The chemical problem at this site on the DUF3181 family protein from Cyanophyceae was how to cover a spread of hydrophobic side chains while satisfying the acidic residues and exposed backbone among them. Burying a polar group is costly unless it finds a hydrogen-bond partner.

Target sequence: MSYSAPIEAIESLAANIGEAVYMDVAKWHLYLNDAKLHTLVAQRLYPIVEDDRISTSEINRVLQDIPIPLGAGRQQVPLLALIPETCINSLIRVLEDFQESF

Starting nanobody (VHH): QVQLVESGGGLVQAGGSLRLSCAASGAISGLHAMTWFRQAPGKEREFVAAVGGSSGRPTYLPSVKGRFTISRDNAKNTVYLQMSSLKPEDTAVYYCGGLQFPGGGVGYIQIYWGQGTQVTVSS

This is the structural model for those sequences.
């Protein structure tokens, strides 16, 4: 991140992201706030909101670049690979709602 | 006892195609996601493709997107990697991997590996 976003704005966005987006874990959902990924994701997505670039392709690009470690951490998968497509749609709405509150 | 067995590797000329298969056995059926990784000599294993359980949306390493297709046949407990427009830089041992989240909370994801299958792309 090439600049500092307001901490209160990031925390508000992170809370909403954390409750709306989950990783599919067999028979239950692991929400991003429970995985402690919601703040990182909010920080990475904040610039696309501020720059008015909210889109599926921009969100996918951001989530593709967030690594999730496997086993002892030698290998990793993109966060995007673990996020259901329906959560991408929910995330778009969260980001659009957040943008409107500017 | 969890086993993954890859097959379908071989020698192919640039521009050619191969289809890799990964058969899962035992308790590994119904894993949260199935993946392919590859390892070229002297490099770390790198992510190639994944397909999740519930969404079915494939995710790819950018350099293979549009050329490789991952698919999953739940009835046969098998995952495939269809590789097209192969390039010499795709030469690697390809490993199938099954992802399983530990139960009961946040933690690191467990991965079960196959033994790998060699893909060699000649110019």
């Amino acid at each position: 991140m090439s600049y500092s976003a307001p901490i209160e704005a990031i925390e508000s966005l992170a809370a909403n992201i954390g409750e709306a987006v989950y990783m599919d874990v067999a028979k239950w959902h692991l929400y991003l706030n429970d995985a402690k990924l919601h703040t990182l994701v909010a920080q990475r997505l904040y610039p696309i909101v501020e720059d008015d670039r909210i889109s599926t392709s921009e969100i996918n690009r951001v989530l593709q670049d967030i690594p999730i470690p496997l086993g002892a951490g030698r290998q990793q998968v993109p966060l995007l690979a673990l996020i259901p497509e329906t959560c991408i749609n929910s995330l778009i709405r969260v980001l659009e709602d957040f943008q409107e509150s500017f | 006892q969890v086993q993954l067995v890859e097959s379908g590797g071989g020698l192919v000329q640039a521009g050619g195609s191969l289809r890799l298969s990964c058969a899962a056995s035992g308790a590994i059926s119904g894993l949260h996601a199935m993946t392919w990784f590859r390892q070229a000599p002297g490099k770390e294993r790198e992510f190639v493709a994944a397909v999740g359980g519930s969404s079915g949306r494939p995710t790819y390493l950018p350099s293979v997107k549009g050329r490789f297709t991952i698919s999953r046949d739940n009835a046969k407990n098998t995952v495939y990697l269809q590789m097209s427009s192969l390039k010499p830089e795709d030469t690697a041992v390809y490993y199938c991997g099954g992802l399983q989240f530990p139960g009961g909370g946040v933690g690191y994801i467990q991965i079960y590996w196959g033994q790998g299958t060699q893909v060699t792309v000649s110019s």

Numbering runs sequentially along each chain. All structures and binding outcomes here were predicted, not measured.

Initially, the binder's framework residues Phe37 and Phe47 lay against target Val77, its CDR3 covered Met23, Val25 and Leu70, and its CDR2 met the stretch around Leu80. Each variant was built on the best design so far, the current lead.

The R57H/T59N variant was predicted to engage the target far less strongly than the starting design. Binder Arg57 had hydrogen-bonded to the backbone of target Leu80 and Ile83, while Thr59 rested on target Pro78 and Ala81. No reliable pose emerged, possibly because histidine could not match arginine's reach.

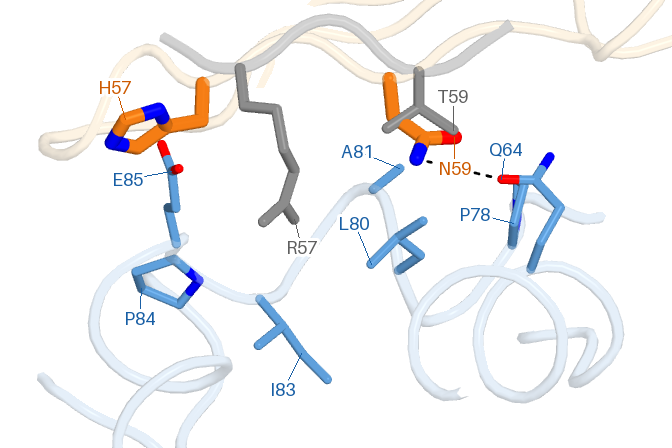
R57H and T59N near target Pro78, Leu80, Ala81 and Ile83, with old side chains gray, new ones orange and target residues blue. Here and below, any dashes link polar atoms that lie close in one sampled model; the discussion ignores those that don't recur across predictions.

The binder carrying G52I, F101L and G103Y showed a predicted gain in affinity and became the current lead. Where glycine had made no stable contact, Ile52 covered target Leu82, Ile83 and Pro84. Leu101 kept target Met23 and Val25 but lost Leu30, and Tyr103 grazed target Trp28. The added burial plausibly outweighed binder Ser54's lost hydrogen bonds to target Asp24, though Arg57 also gained a salt bridge to target Glu85.

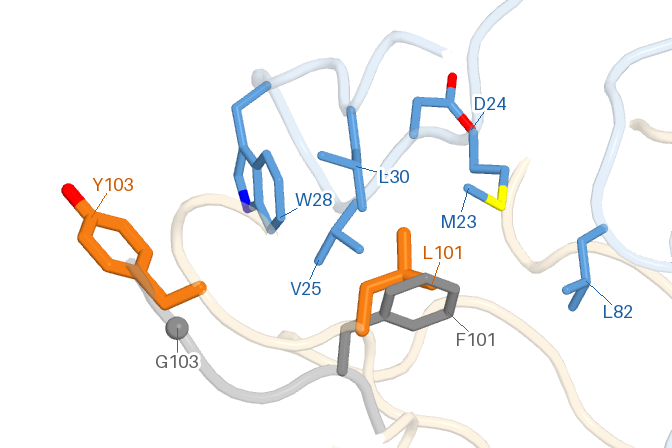
F101L and G103Y near target Met23, Val25, Trp28 and Leu30.

Grafting I52N and R57H onto the current lead greatly loosened its modelled grip. Asn52 traded isoleucine's packing for a hydrogen bond to the backbone of target Ala81, and His57 kept none of arginine's contacts. The new bond apparently could not repay those losses.

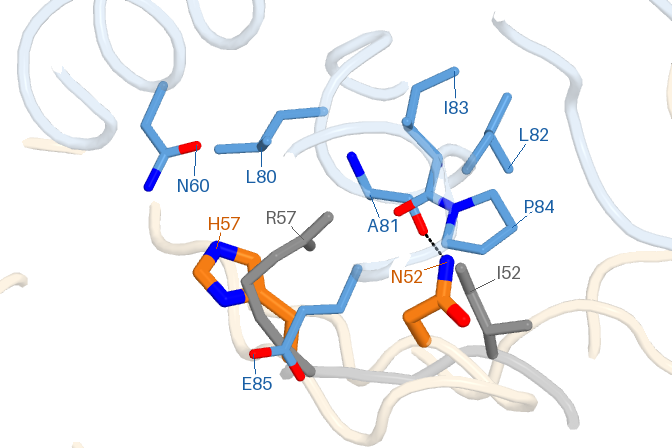
I52N and R57H near target Leu80 through Glu85.

With R57F and P102V, computed affinity went sharply down. Binder Pro102 had only brushed target Trp28 and Leu30, so the likelier cause was phenylalanine's inability to donate arginine's hydrogen bonds. The complex was too uncertain to confirm this.

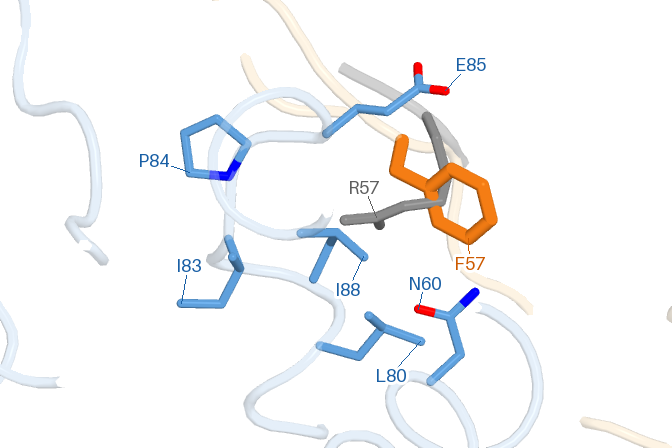
R57F near target Leu80, Ile83 and Glu85.

The G30I/P58E/Q100E variant was predicted to bind much more weakly than the current lead. None of these positions made firm contact before or after, but the pose shifted and binder His32 lost its hold on target Met23 and Asp24. The contacts did not reveal which substitution was responsible.

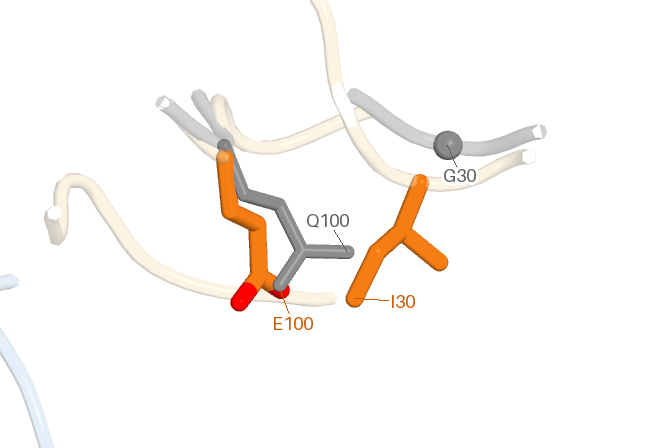
G30I and Q100E, with the old binder laid onto the new pose.

Relative to the current lead, H32T with L101Y brought a loss of predicted affinity. Thr32 still hydrogen-bonded to the backbone of target Asp24, but gave up histidine's bond to target Leu82 and its surrounding packing. Tyr101 added target Leu30 to leucine's contacts, seemingly without compensating.

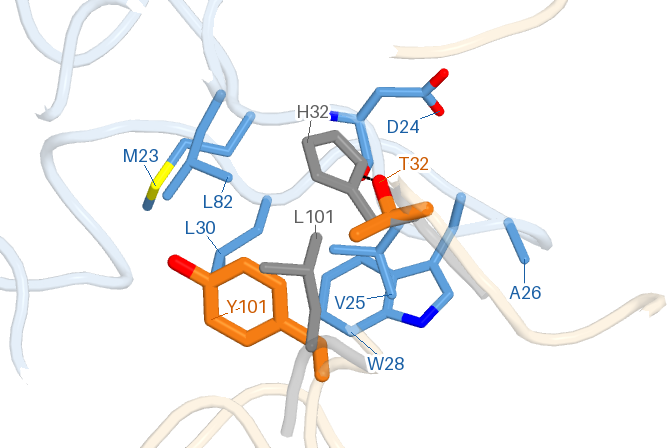
H32T and L101Y near target Met23, Asp24, Leu30 and Leu82.

Adding G53L and S55D improved the modelled grip, and both were carried forward. Unlike the serine, Asp55 lay against target Pro84 and hydrogen-bonded to the backbone of Glu85. Aspartate is a good acceptor for backbone amides, which may explain its fit beside an acidic residue. Leu53 made no lasting contact, and binder Arg57's salt bridge to target Glu85 gave way to packing.

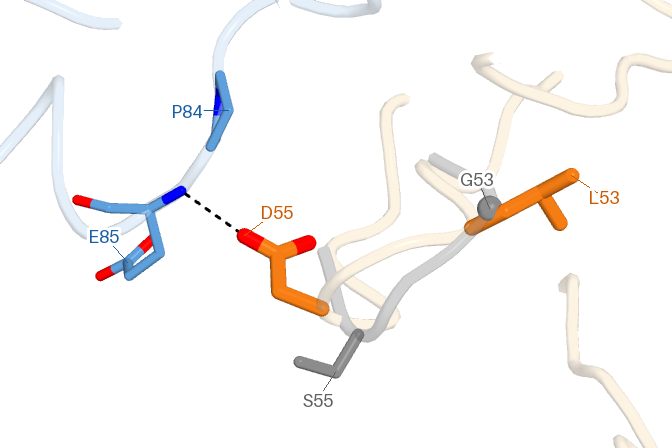
G53L and S55D with target Pro84 and Glu85.

For G30R with A50P, expected affinity dropped steeply. The original residues had only skimmed target Val25 and Ala81, respectively, and the variant could not be placed reliably. Proline may have distorted the base of CDR2, but the contacts offered no explanation.

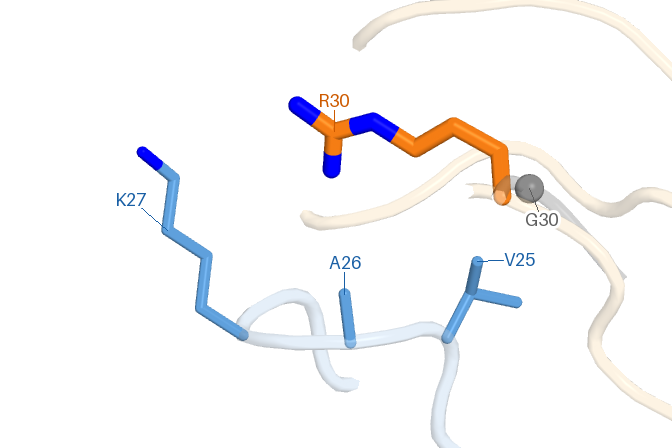
G30R laid onto the earlier pose, near target Val25, Ala26 and Lys27.

The R57F/I111V variant engaged the target far less strongly in the prediction. It removed Arg57's hydrogen-bond donors again and shortened a binder side chain that had rested on target Leu70. Without a trustworthy pose, the new contacts were unknown.

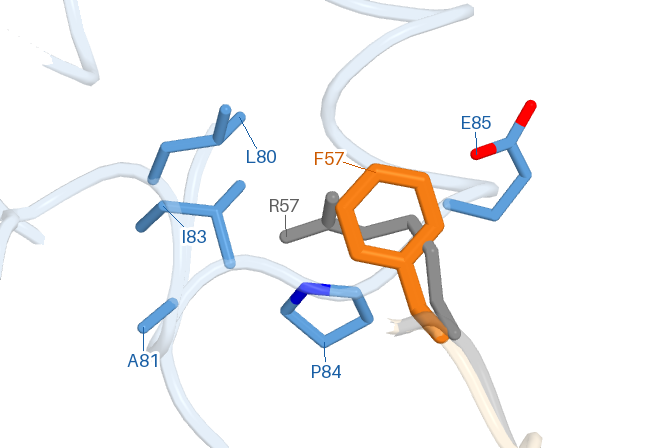
R57F laid onto the earlier pose, near target Leu80, Ile83 and Glu85.

The binder with P102A and G107L gained predicted affinity and became the current lead. Leu107 took over proline's packing against target Leu30, leaving Ala102 lightly touching target Val25. Binder Tyr103 now settled against target Leu30 and Asp34, hydrogen-bonding to the latter's backbone. Together, the substitutions seemed to have reseated the loop.

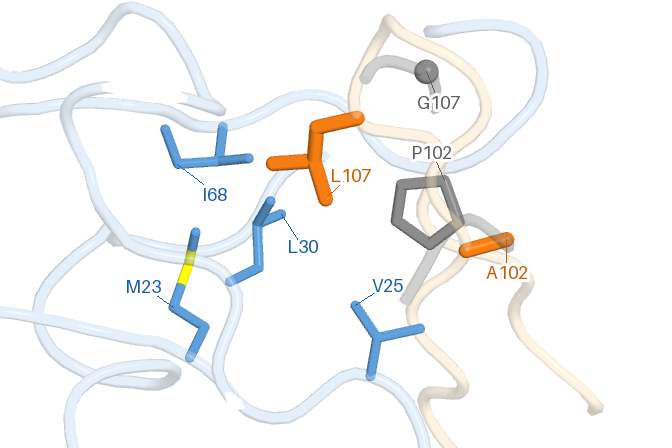
P102A and G107L near target Val25 and Leu30.

Introducing T59A, L99F and L107F severely weakened the modelled grip. Thr59 had contacted target Leu80 and Ala81, while the binder's leucines met target Leu70 and Leu30. No dependable pose remained, so lost packing and aromatic crowding were only possible explanations.

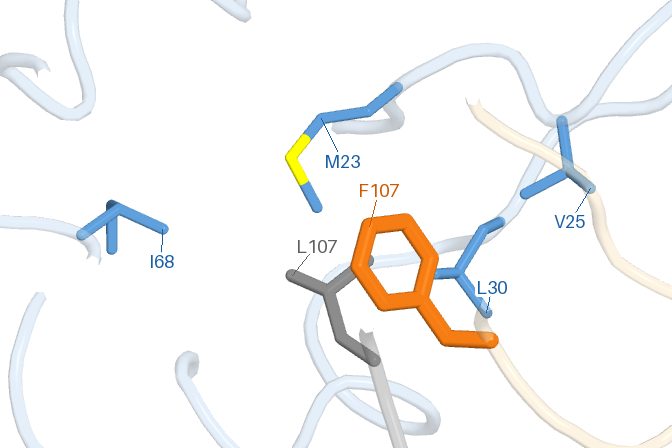
L107F laid onto the earlier pose, near target Met23, Leu30 and Ile68.

With I52F, R57A and Y108Q, computed affinity fell heavily. The substitutions enlarged the side chain against target Ala81 through Pro84, removed arginine's hydrogen bonds and replaced the ring on target Gly71. Any could have contributed, and no credible complex formed.

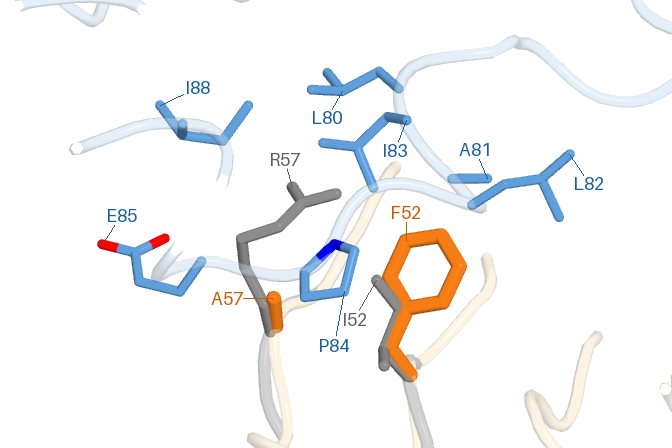
I52F and R57A laid onto the earlier pose, near target Leu80 through Glu85.

The L101A/Y108F variant was predicted to bind less strongly than the current lead. Leu101 had covered target Met23, Asp24 and Val25, whereas alanine scarcely reached Val25. Phe108 preserved the contact with target Gly71, making the truncation the likelier cause.

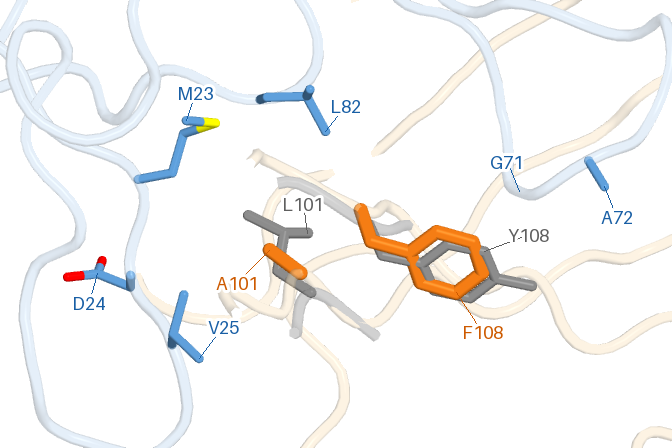
L101A and Y108F near target Met23, Val25 and Gly71.

The binder carrying L99Y and Y103M showed a large loss of predicted affinity. Tyr99 extended its contacts from target Leu70 to Val77 and Leu82, but Met103 kept only target Trp28, losing Leu30 and the hydrogen bond to Asp34. Binder Ile52 also left target Pro84. Extra packing in one place apparently could not offset these losses.

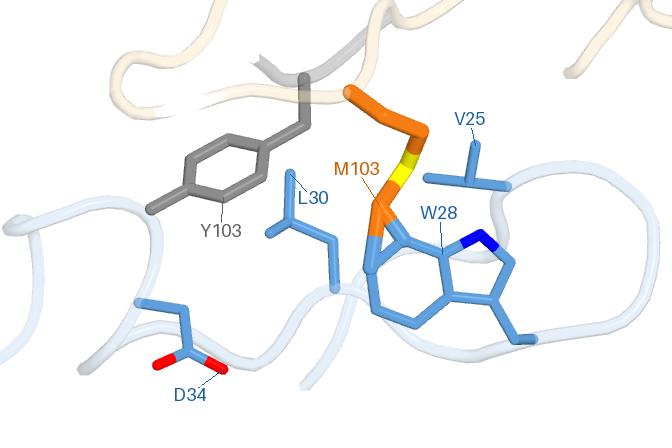
Y103M near target Trp28, Leu30 and Asp34.

Grafting on H32K, D55M and R57V drastically loosened the computed grip. All the replaced residues had hydrogen-bonded to target backbone between Leu80 and Glu85. Methionine and valine side chains cannot fill that role, which may be why no convincing pose was found.

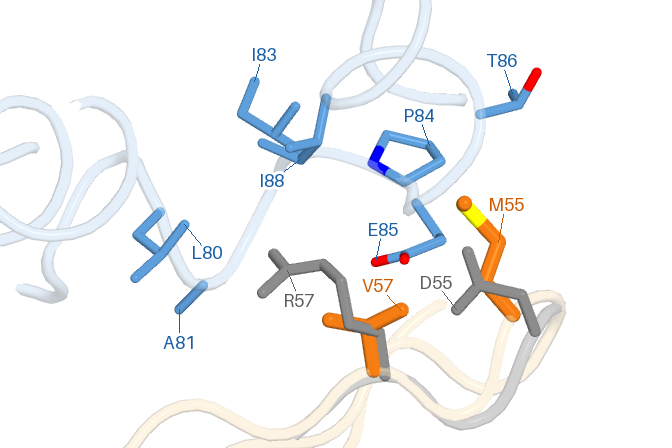
D55M and R57V laid onto the earlier pose, near target Leu80, Ile83 and Glu85.

For R57I, T59H and L99V, expected affinity was far lower, with no reliable placement. Isoleucine could not reproduce arginine's hydrogen bonds, and the other substitutions may have disturbed packing against target Leu80, Ala81 and Leu70.

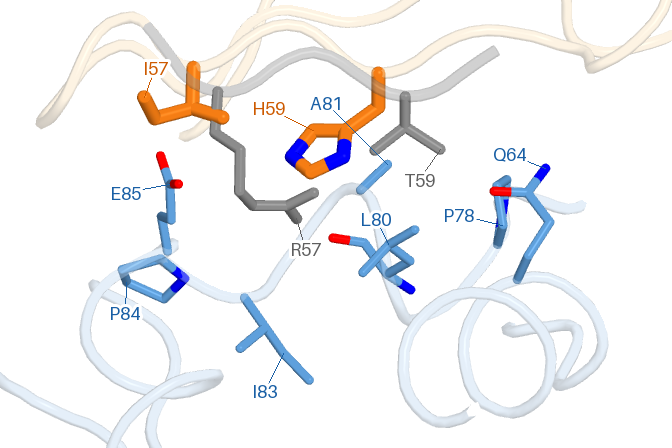
R57I and T59H near target Leu80, Ala81 and Ile83.

The H32S/Y103W variant was predicted to engage far more weakly than the current lead. Neither new residue held a stable contact, so the hydrogen bonds to target Leu82 and Asp34 disappeared along with nearby packing. Serine was perhaps too short and tryptophan too bulky.

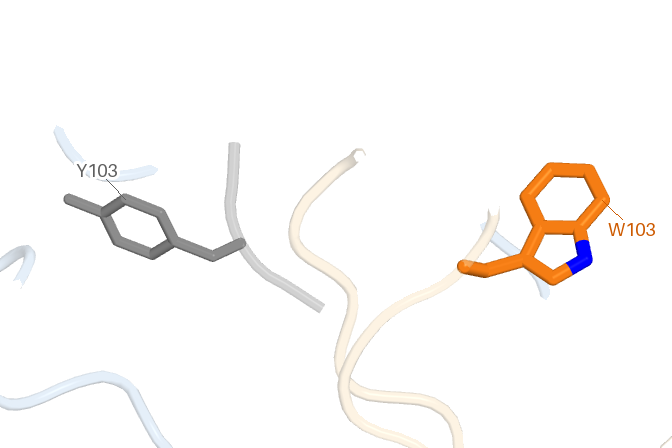
Y103W, with the old binder laid onto the new pose.

The best design overall combined G52I, G53L, S55D, F101L, P102A, G103Y and G107L, and was predicted to bind far better than the start.

Final sequence: QVQLVESGGGLVQAGGSLRLSCAASGAISGLHAMTWFRQAPGKEREFVAAVILSDGRPTYLPSVKGRFTISRDNAKNTVYLQMSSLKPEDTAVYYCGGLQLAYGGVLYIQIYWGQGTQVTVSS

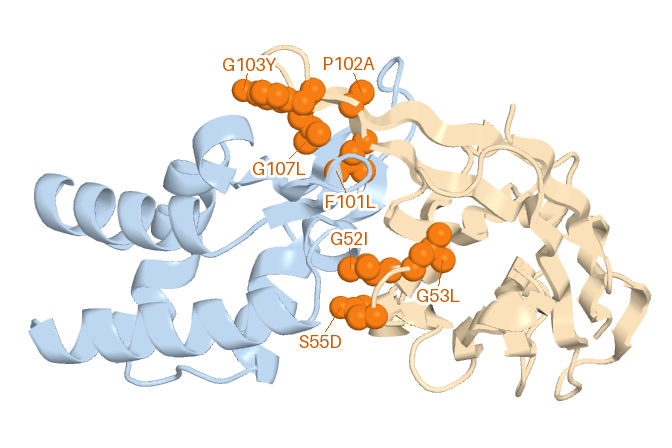
The final complex, with the target pale blue, the binder pale orange and side chains that differ from the start as orange spheres.

The predictions favored a binder that paired polar side chains with the target's backbone: Arg57 for target Leu80 and Ile83, His32 for Leu82, Asp55 for Glu85 and Tyr103 for Asp34. Around these they favored medium aliphatic side chains, with Ile52 over target Ala81 through Pro84, Leu101 on Met23 and Val25, Leu107 on Leu30 and Leu99 on Leu70. The binder's Phe37, Phe47, Ile109 and Trp113 also lined the interface but were never varied.

The clearest thing to avoid was replacing binder Arg57, since every variant that did so fared far worse in the predictions. Replacing the binder's His32, Ile52, Thr59, Leu99 or Tyr103, or trimming Leu101 to alanine, also accompanied predicted losses. Because no substitution was tried alone, each of these preferences remained an inference from combinations.